Antibody mutations at a tryptophan-centered helical site on CBG26759

The residue that stands out at this site is a tryptophan on a helix of the target, contacted by both chains of the antibody. The target is CBG26759, a protein from Caenorhabditis briggsae, and the binder is an antibody Fv, a VH paired with a VL. No binding was measured: every structure and every effect described here is the output of a structure prediction model.

Target sequence: MRPWFLLLLFIVAFSIANAQNEEYRKMTMWIIERQLFWLKVAIKENNYPQIVRLFNFKGAENVTGVIEEYKNVEFHVKTLEFRSTIRKNLIEGYLNTVNLLTKERRQYAVFLQRSAKSTTDWQIWMRLMSGPLDRTTPSPKI

Starting antibody, heavy then light chain: VH: EVQLVESGGGLVQPGGSLRLSCAASGFTISKYAIHWVRQAPGKGLEWVAAISVAFGSTYYADSVKGRFTISADTSKNTAYLQMNSLRAEDTAVYYCSREDPHGHFAVWGQGTLVTVSS VL: DIQMTQSPSSLSASVGDRVTITCRASQDIYKSLAWYQQKPGKAPKLLIYSASTLQSGVPSRFSGSRSGTDFTLTISSLQPEDFATYYCQQSSYYPPTFGQGTKVEIK

Predicted complex (target, then binder):
């Protein structure tokens, strides 16, 4: 068997795997976009019950804290990196933000958990990363 | 008084092009995802495309990728479906719909018929 | 893609009958399933969302249930206006997908 034939088989298999990964990424990106969209609507409208339904509070339900943290924040969804294939009921990733008033850039670890409480079937929780904040995109993968 | 109204359907030859419009009233499309769903005569519902205007994301069924383009004009509160390289199997009534938080569709337009025939 | 398999493809029933339509998802979609009713020449109408939640204005004879990846639409006492085609649809993952439909006809 010629070596170029084995290389051709590998290239075809790699292309198939990449197409499947891209489709799965789009599948989970849709979930995250939907969640962030409805969270921003709820924050803009001061809809406390909806924020409770959409946000996974790890302790006391500090709704005013969620509003203050994110009301002036733009989520950079297209630069989001996430681990969409690890668990059926959990999506993990990193999300970049810009505060529209201060221009401060931040990065959060993002967690989406399936929840019967939610209008989207998911609750989102975000944890501020302790690393340096800058303007460079932290998501080198496409 | 939330409404969606489709227009732009008609008769077209295979390989031709058509642009469908989905005019929204009673809400702002920039705050929602807008979907196109089609139904061939005597057949079931088939999802076609979606746009999330807020994030600039577009999504397509495999059967239309590369041929159809979904877009929106927020100044006209209207979504569009540009359909190129039309085939006989694209013959259908085309509905636009608005996505709810649970990802289902409570709001539909009346549909517009697209017939692709030689 | 998540495939939604409806059963049966069609059924005949009389007014007053209890009607049950089943939809199976090819993988876990949680409770993210809707049921639509469609009459000829009309757009689909949302009946049930999130597997079991009745849409506003829908008669209480309609109900939905979930067991794992199996979903059921039940009409407790069929009325003349219920002769239509019914579709399930999942919205848990891209792309949203529909079942092939179940036509409910007069016996």
């Amino acid at each position: 068997m010629r070596p170029w034939f084995l290389l051709l088989l590998f290239i075809v298999a790699f292309s198939i795997a990449n197409a499947q990964n891209e489709e799965y990424r789009k599948m989970t990106m849709w979930i995250i976009e939907r969640q962030l969209f409805w969270l921003k609507v709820a924050i803009k409208e001061n809809n406390y019950p909806q924020i409770v339904r959409l946000f996974n509070f790890k302790g006391a339900e500090n709704v005013t804290g969620v509003i203050e943290e994110y009301k002036n924040v733009e989520f950079h969804v297209k630069t989001l990196e996430f681990r969409s294939t690890i668990r059926k009921n959990l999506i993990e990733g990193y999300l970049n933000t810009v505060n529209l008033l201060t221009k401060e850039r931040r990065q959060y670890a993002v967690f989406l958990q399936r929840s019967a409480k939610s209008t989207t079937d998911w609750q989102i929780w975000m944890r501020l990363m302790s690393g340096p904040l800058d303007r460079t995109t932290p998501s080198p993968k496409i | 008084e939330v409404q969606l109204v489709e227009s732009g359907g008609g008769l077209v030859q295979p390989g031709g092009s058509l642009r469908l419009s989905c005019a929204a009233s009673g809400f702002t499309i920039s705050k929602y995802a807008i979907h196109w769903v089609r139904q061939a005569p005597g057949k079931g519902l088939e999802w076609v495309a979606a746009i999330s205007v807020a994030f600039g994301s577009t999504y397509y069924a495999d059967s239309v990728k590369g041929r159809f383009t979904i877009s929106a004009d927020t100044s006209k509160n209207t979504a569009y479906l540009q359909m190129n390289s039309l085939r006989a199997e694209d013959t259908a009534v085309y509905y636009c719909s608005r996505e709810d938080p649970h990802g289902h569709f409570a709001v539909w337009g009346q549909g517009t018929l697209v017939t692709v025939s030689s | 893609d998540i495939q939604m398999t409806q059963s049966p493809s069609s059924l005949s029933a009389s007014v007053g009958d209890r009607v049950t339509i089943t939809c199976r998802a090819s993988q876990d979609i949680y409770k993210s399933l809707a049921w639509y009713q469609q009459k000829p020449g009309k757009a689909p109408k949302l009946l049930i969302y999130s597997a079991s939640t009745l849409q506003s204005g829908v008669p209480s004879r309609f109900s939905g249930s979930r067991s794992g990846t199996d979903f059921t639409l039940t009409i407790s006492s069929l009325q003349p206006e219920d002769f239509a085609t019914y579709y399930c649809q999942q919205s848990s993952y891209y792309p949203p997908t529909f079942g092939q439909g179940t036509k409910v006809e007069i016996k």

Residues are numbered sequentially along each chain, so antibody positions do not follow a standard antibody scheme. H: and L: mark the binder's heavy and light chains; residues without a prefix belong to the target. The tryptophan is Trp30. In the starting model, H:Trp47, H:Ala50 and H:Tyr59 pack against it from one chain, L:Tyr94 and L:Pro96 from the other. Further along the helical surface, H:Phe55 covers Phe37 and H:Tyr32 meets Trp38. Charge matters too: H:Glu99 pairs with Arg34, and L:Asp28 with Arg114. Each step below changes the current template, the best design so far.

The first step is L:Pro96Phe, in CDR-L3. The proline is a compact, rigid residue resting on Trp30 close to where the two chains meet. The mutation is strongly disfavored by the calculation, and the template stays as it was. The model finds no reliable placement for the mutant, so there are no new contacts to read. A likely reason is size: phenylalanine is much bulkier than proline, and the space beside Trp30 may not admit it.

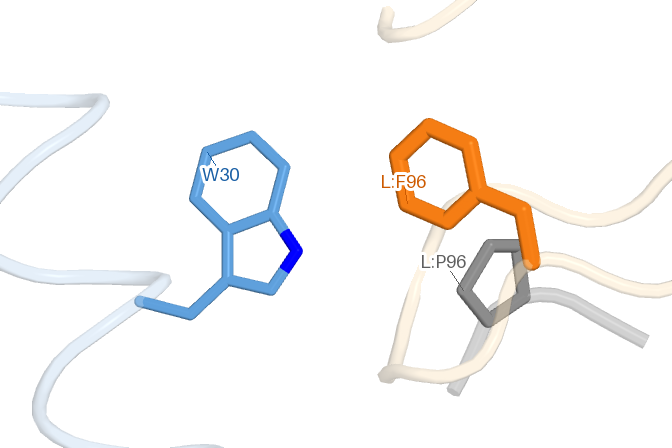
L:Pro96Phe beside target Trp30, with the old side chain in gray, the new one in orange and the target in blue. In every panel, a dashed line is a polar contact in that particular model; a bond that most other predictions lack is treated as absent in the text.

The next step joins two heavy-chain mutations, H:Lys31Arg/H:His102Asn. H:Lys31, in CDR-H1, packs on Phe37 but lies near Lys44, a like charge. H:His102, in CDR-H3, holds Thr119 through a hydrogen bond between the two backbones. Together the mutations are disfavored and expected to reduce affinity, so neither is kept. The predicted pose is again unreliable, and this pair alone cannot show which change is responsible.

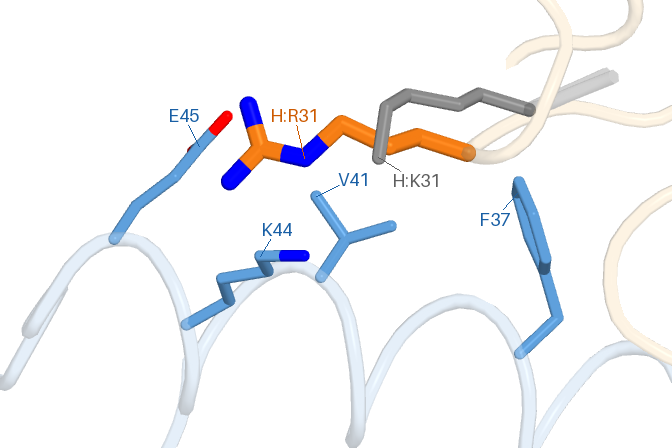
H:Lys31Arg, drawn with target residues Phe37, Val41, Lys44 and Glu45.

L:Ser92Val is in CDR-L3, where the serine hydrogen-bonds to Arg114. The calculation disfavors this mutation strongly, and the serine remains in the template. No dependable pose emerges from which to read the valine's contacts. Valine is larger and nonpolar, which may suit this polar neighborhood poorly.

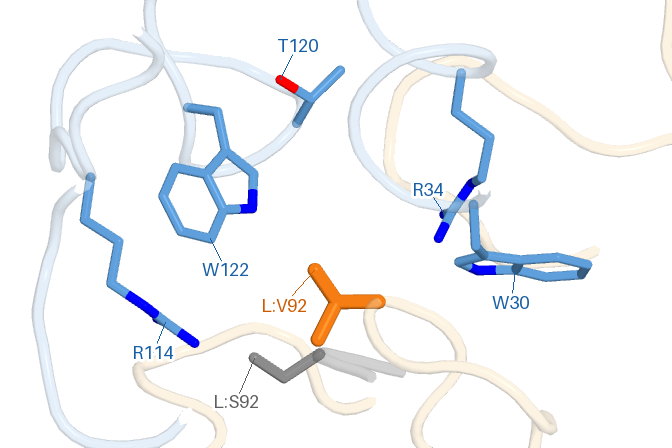
L:Ser92Val, drawn with target residues Trp30, Arg34, Arg114, Thr120 and Trp122.

H:Lys31Arg returns in the next step with a different partner, as H:Lys31Arg/H:His102Gly. The template still has lysine packed on Phe37 near Lys44, and histidine bonded through its backbone to Thr119. This time the result is neutral, and the pair is not carried forward. The arginine moves its packing to Lys44, still a like charge, while glycine keeps the backbone hydrogen bond to Thr119. Since the same arginine is tolerated here, the asparagine looks like the likelier source of trouble in the earlier pair.

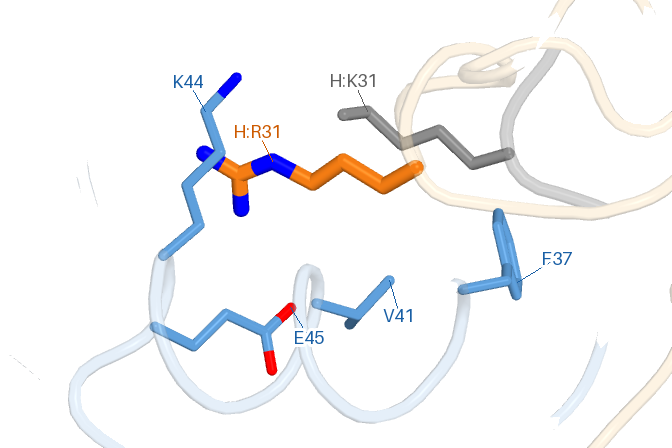
H:Lys31Arg, from the pair with H:His102Gly, drawn with target residues Phe37, Val41, Lys44 and Glu45.

H:Lys31Ser/H:Pro101Val also joins CDR-H1 and CDR-H3. The lysine's contacts are those already described; the proline packs on Trp38 and Thr119. The calculation sees little difference, and the template is unchanged. Serine still packs on Phe37, and valine still packs on Trp38 and Thr119. Next door, H:His102 exchanges its backbone-to-backbone bond with Thr119 for one from its side chain to the same backbone. Preserved packing plausibly explains the even result, though the two mutations were not separated.

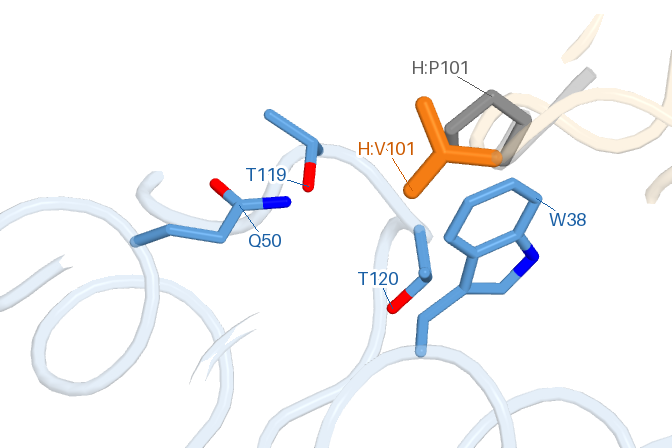
H:Pro101Val, from the pair with H:Lys31Ser, drawn with target residues Trp38, Gln50, Thr119 and Thr120.

L:Pro96Leu revisits the proline that rests on Trp30, now with a flexible aliphatic side chain in place of an aromatic one. It is strongly disfavored and is dropped. As with phenylalanine, the model offers no trustworthy pose. Both replacements are larger than proline and lack its rigid ring, so either bulk or lost rigidity could be the problem.

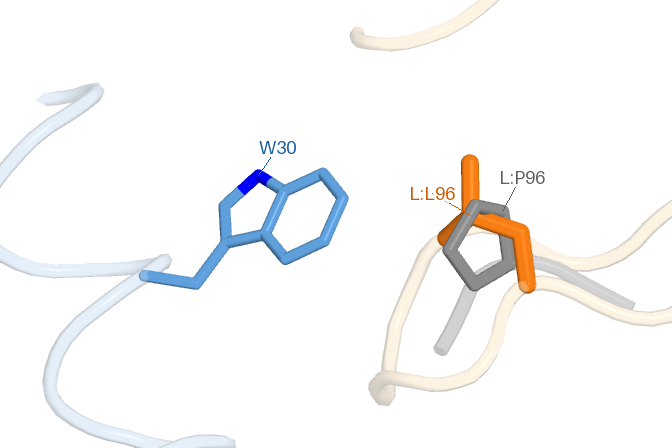
L:Pro96Leu beside target Trp30, with the variant laid onto the earlier design's pose.

H:His104Gly lies in CDR-H3, at a position where the histidine has no steady contact with the target. The mutation is favored by the calculation and expected to enhance affinity, so glycine enters the template. It makes no steady contact either. Elsewhere, the backbone of H:Pro101 gains a hydrogen bond to Arg34, while H:Lys31 loses its contacts with Phe37 and Lys44, and H:Trp47 its packing on Trp30. Direct contacts do not explain the gain; one possibility is that small, flexible glycine lets the loop settle better.

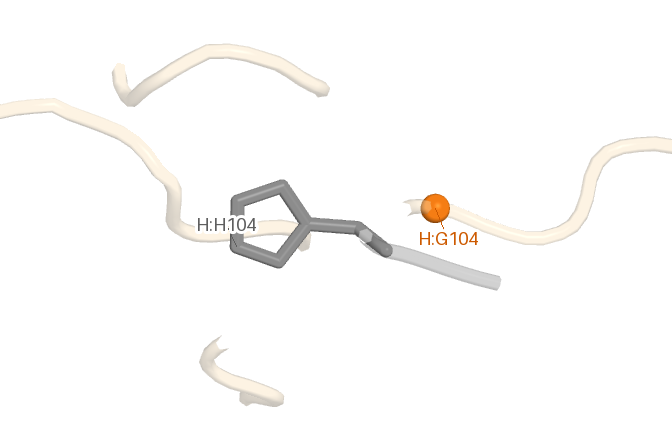
H:His104Gly in CDR-H3, with no target residue close enough to be drawn.

Next to that new glycine is H:Gly103, which comes near Arg34 without making much contact. The step is H:Gly103Asp, placing an acid close to a basic target residue. The calculation strongly disfavors it, and the glycine stays. The aspartate does form a salt bridge with Arg34, and the backbone of L:Ser91 gains a hydrogen bond there, but the one from the backbone of H:Pro101 is lost. The contacts do not account for so large a penalty. A second acid near H:Glu99 may be unwelcome, but that is only a guess.

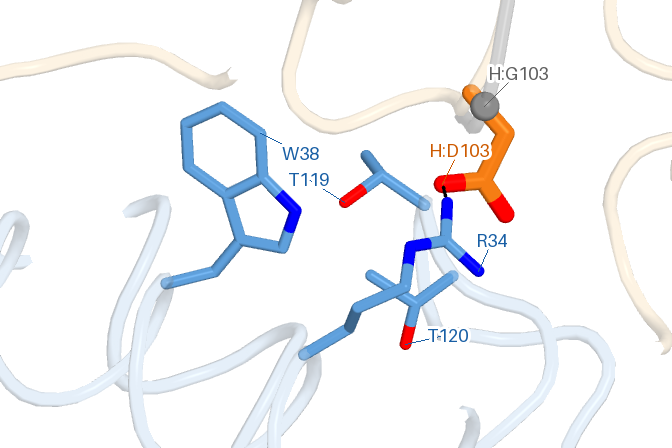
H:Gly103Asp, drawn with target residues Arg34, Trp38, Thr119 and Thr120.

H:Ala33Ile is in CDR-H1, facing the helical surface. The alanine's short side chain only just reaches Phe37. This mutation is strongly favored, is expected to enhance affinity considerably, and joins the template. The isoleucine packs on Arg34, Phe37 and Trp38, at the cost of L:Lys31's packing on Asp121. The likely reason is simple: a larger nonpolar side chain covers more of a surface rich in aromatic residues.

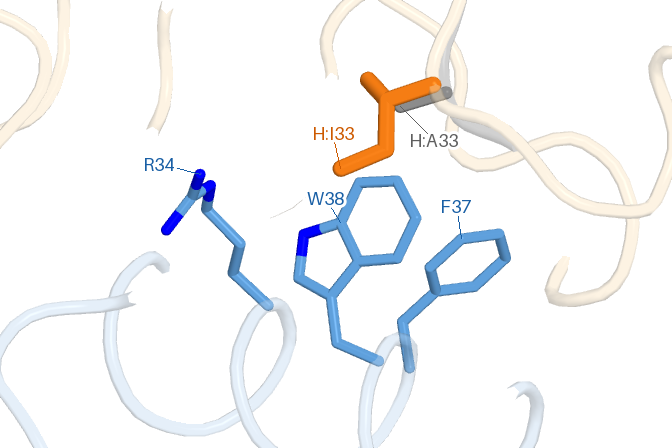
H:Ala33Ile, drawn with target residues Arg34, Phe37 and Trp38.

Also in CDR-H1 is H:Ser30Glu. The serine sits at the margin, with only slight contact to Phe37. The outcome is about even, and serine is retained. Glutamate has the same slight contact, so the added charge apparently finds no useful partner.

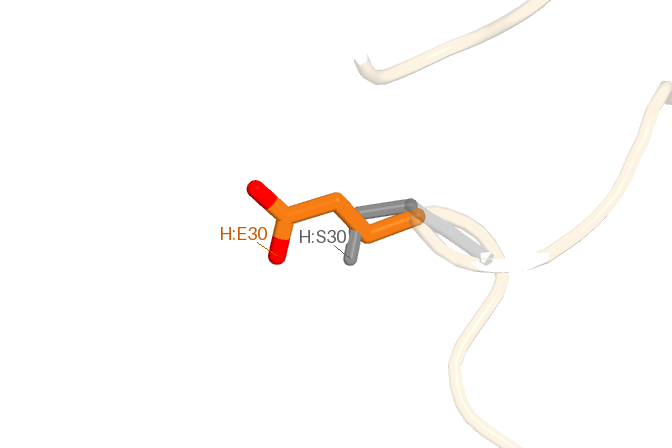
H:Ser30Glu, with no target residue close enough to be drawn.

H:Tyr59Phe/L:Trp30 replaces a tyrosine on each chain, the second mutation being L:Tyr30Trp. H:Tyr59, in CDR-H2, packs on Trp30 and hydrogen-bonds to Glu33. L:Tyr30, in CDR-L1, packs on Arg114, Ala116 and Asp121, and its side chain hydrogen-bonds to the backbone of Ala116. The pair makes no clear difference and is not carried forward. The phenylalanine packs on Trp30 and Glu33 without the hydrogen bond; the tryptophan keeps Arg114 and Asp121 but loses Ala116. Retained aromatic packing may offset the lost hydrogen bonds, though the pair could also hide opposing effects.

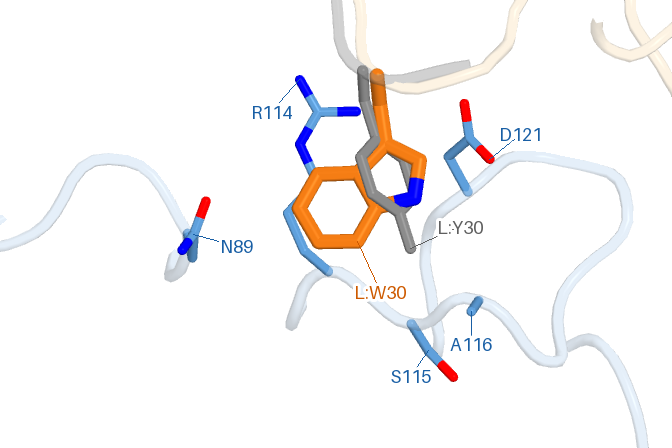
L:Tyr30Trp, from the pair with H:Tyr59Phe, drawn with target residues Asn89, Arg114, Ser115, Ala116 and Asp121.

H:Ala54Gly trims a CDR-H2 residue that lightly touches Phe37. The calculation is indifferent, and alanine stays. Glycine is left with a similarly light touch, so there was probably little contact to lose.

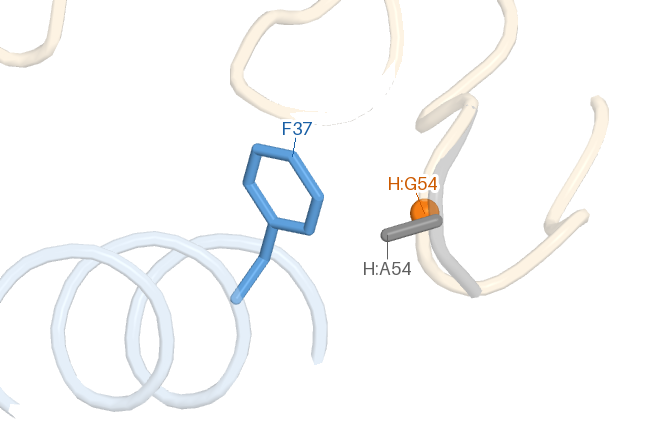
H:Ala54Gly, drawn with target residue Phe37.

H:Ser52Ile/H:Gly103Leu adds a larger nonpolar side chain in each of two loops. H:Ser52, in CDR-H2, packs on Phe37; H:Gly103, in CDR-H3, has its slight contact with Arg34. The pair is favored, is expected to enhance affinity, and enters the template whole. The isoleucine packs on Glu33, Arg34 and Phe37, and the leucine on Thr120. H:Trp47 regains its packing on Trp30, H:Ala54 now packs on Phe37, and the backbone of H:Thr58 gains a hydrogen bond to Lys26, while L:Tyr93 gives up Met27. Greater nonpolar coverage is a reasonable explanation, but the credit cannot be divided between the two.

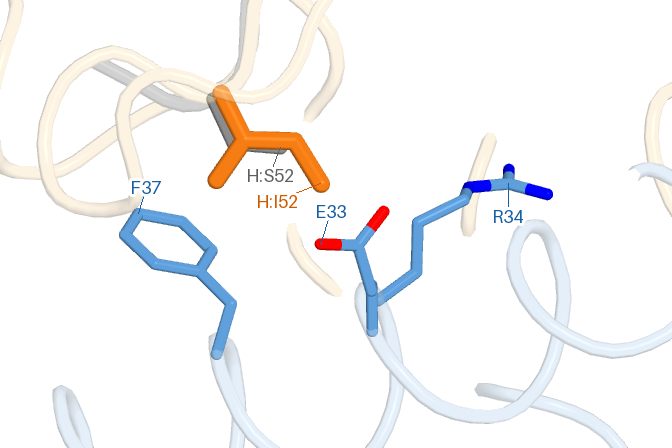
H:Ser52Ile, from the pair with H:Gly103Leu, drawn with target residues Glu33, Arg34 and Phe37.

H:Pro101Val comes back, this time alone. In the current template the proline packs on Trp38, and its backbone hydrogen-bonds to Thr119. The result is again neutral, and proline stays. Valine keeps both interactions and adds packing on Gln50 and Leu54, yet the extra contact brings no clear predicted benefit. Both residues are compact and nonpolar, which may be enough here.

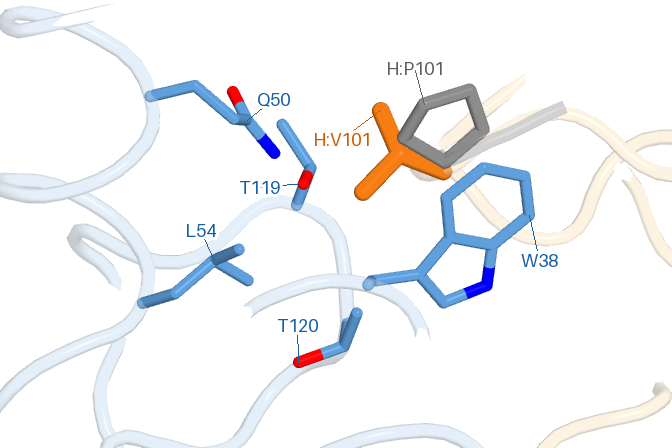
H:Pro101Val, tested alone, drawn with target residues Trp38, Gln50, Leu54, Thr119 and Thr120.

The last step is L:Ser92Gly, at the CDR-L3 position where valine was tested. The serine now hydrogen-bonds to Asp121. Removing its side chain leaves the prediction about level, and the template is not replaced. Glycine lies close to Trp30, Ile31 and Arg34 with little real contact, and L:Lys31 loses its packing on Ala116 and its bond to the backbone of Ser118, while its own backbone gains one to Asp121. The serine's hydrogen bond therefore seems dispensable, which makes the bulk or nonpolar character of valine the likelier fault in the earlier step.

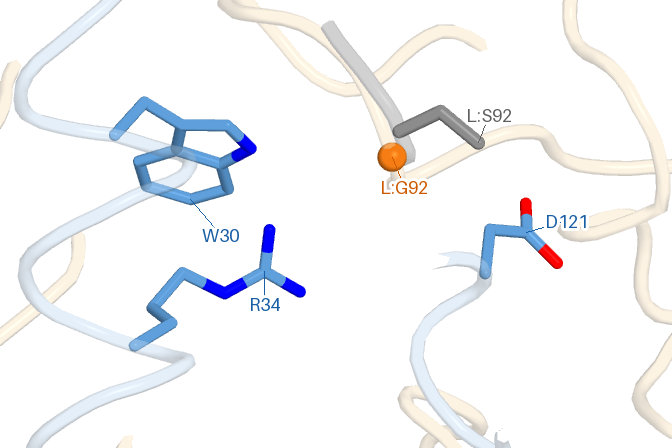
L:Ser92Gly, drawn with target residues Trp30, Arg34 and Asp121.

The best design overall carries H:Ala33Ile, H:Ser52Ile, H:Gly103Leu and H:His104Gly, and the calculation strongly favors it over the starting antibody.

Final design, heavy then light chain: VH: EVQLVESGGGLVQPGGSLRLSCAASGFTISKYIIHWVRQAPGKGLEWVAAIIVAFGSTYYADSVKGRFTISADTSKNTAYLQMNSLRAEDTAVYYCSREDPHLGFAVWGQGTLVTVSS VL: DIQMTQSPSSLSASVGDRVTITCRASQDIYKSLAWYQQKPGKAPKLLIYSASTLQSGVPSRFSGSRSGTDFTLTISSLQPEDFATYYCQQSSYYPPTFGQGTKVEIK

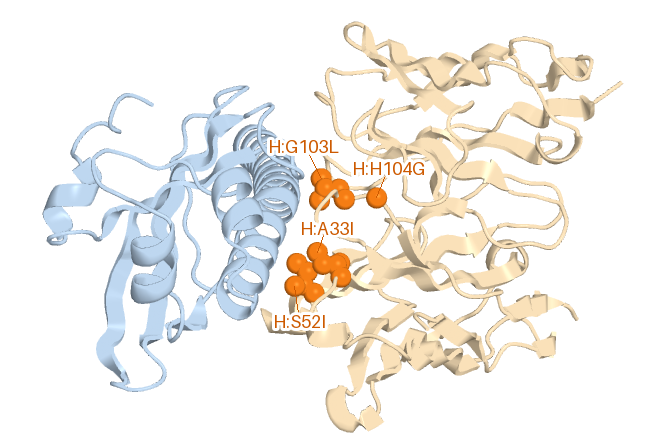
The whole final complex, with the target in pale blue, the binder in pale orange and the side chains that differ from the start as orange spheres.

For this target, the predictions favor broad nonpolar and aromatic cover over the helical surface. H:Ile33 is the clearest case, packing on Arg34, Phe37 and Trp38. H:Ile52 extends that cover, though its benefit was seen only together with H:Leu103. Around Trp30, H:Tyr59 and L:Tyr94 supply aromatic packing, and L:Pro96 is best left alone, since both larger replacements were strongly disfavored. H:101 needs only something compact and nonpolar, proline or valine.

Charge helps where it has a partner: H:Glu99 with Arg34, L:Asp28 with Lys88 and Arg114, and L:Lys31 with Asp121. More charge is not automatically better, as H:Gly103Asp shows by forming a salt bridge and still scoring poorly. In CDR-H3, glycine at H:104 is favored even without touching the target, while asparagine at H:102 is suspect, though only from a paired test. At L:92, small serine or glycine is preferable to valine. The edge positions H:30 and H:54 offer little leverage in the substitutions tested.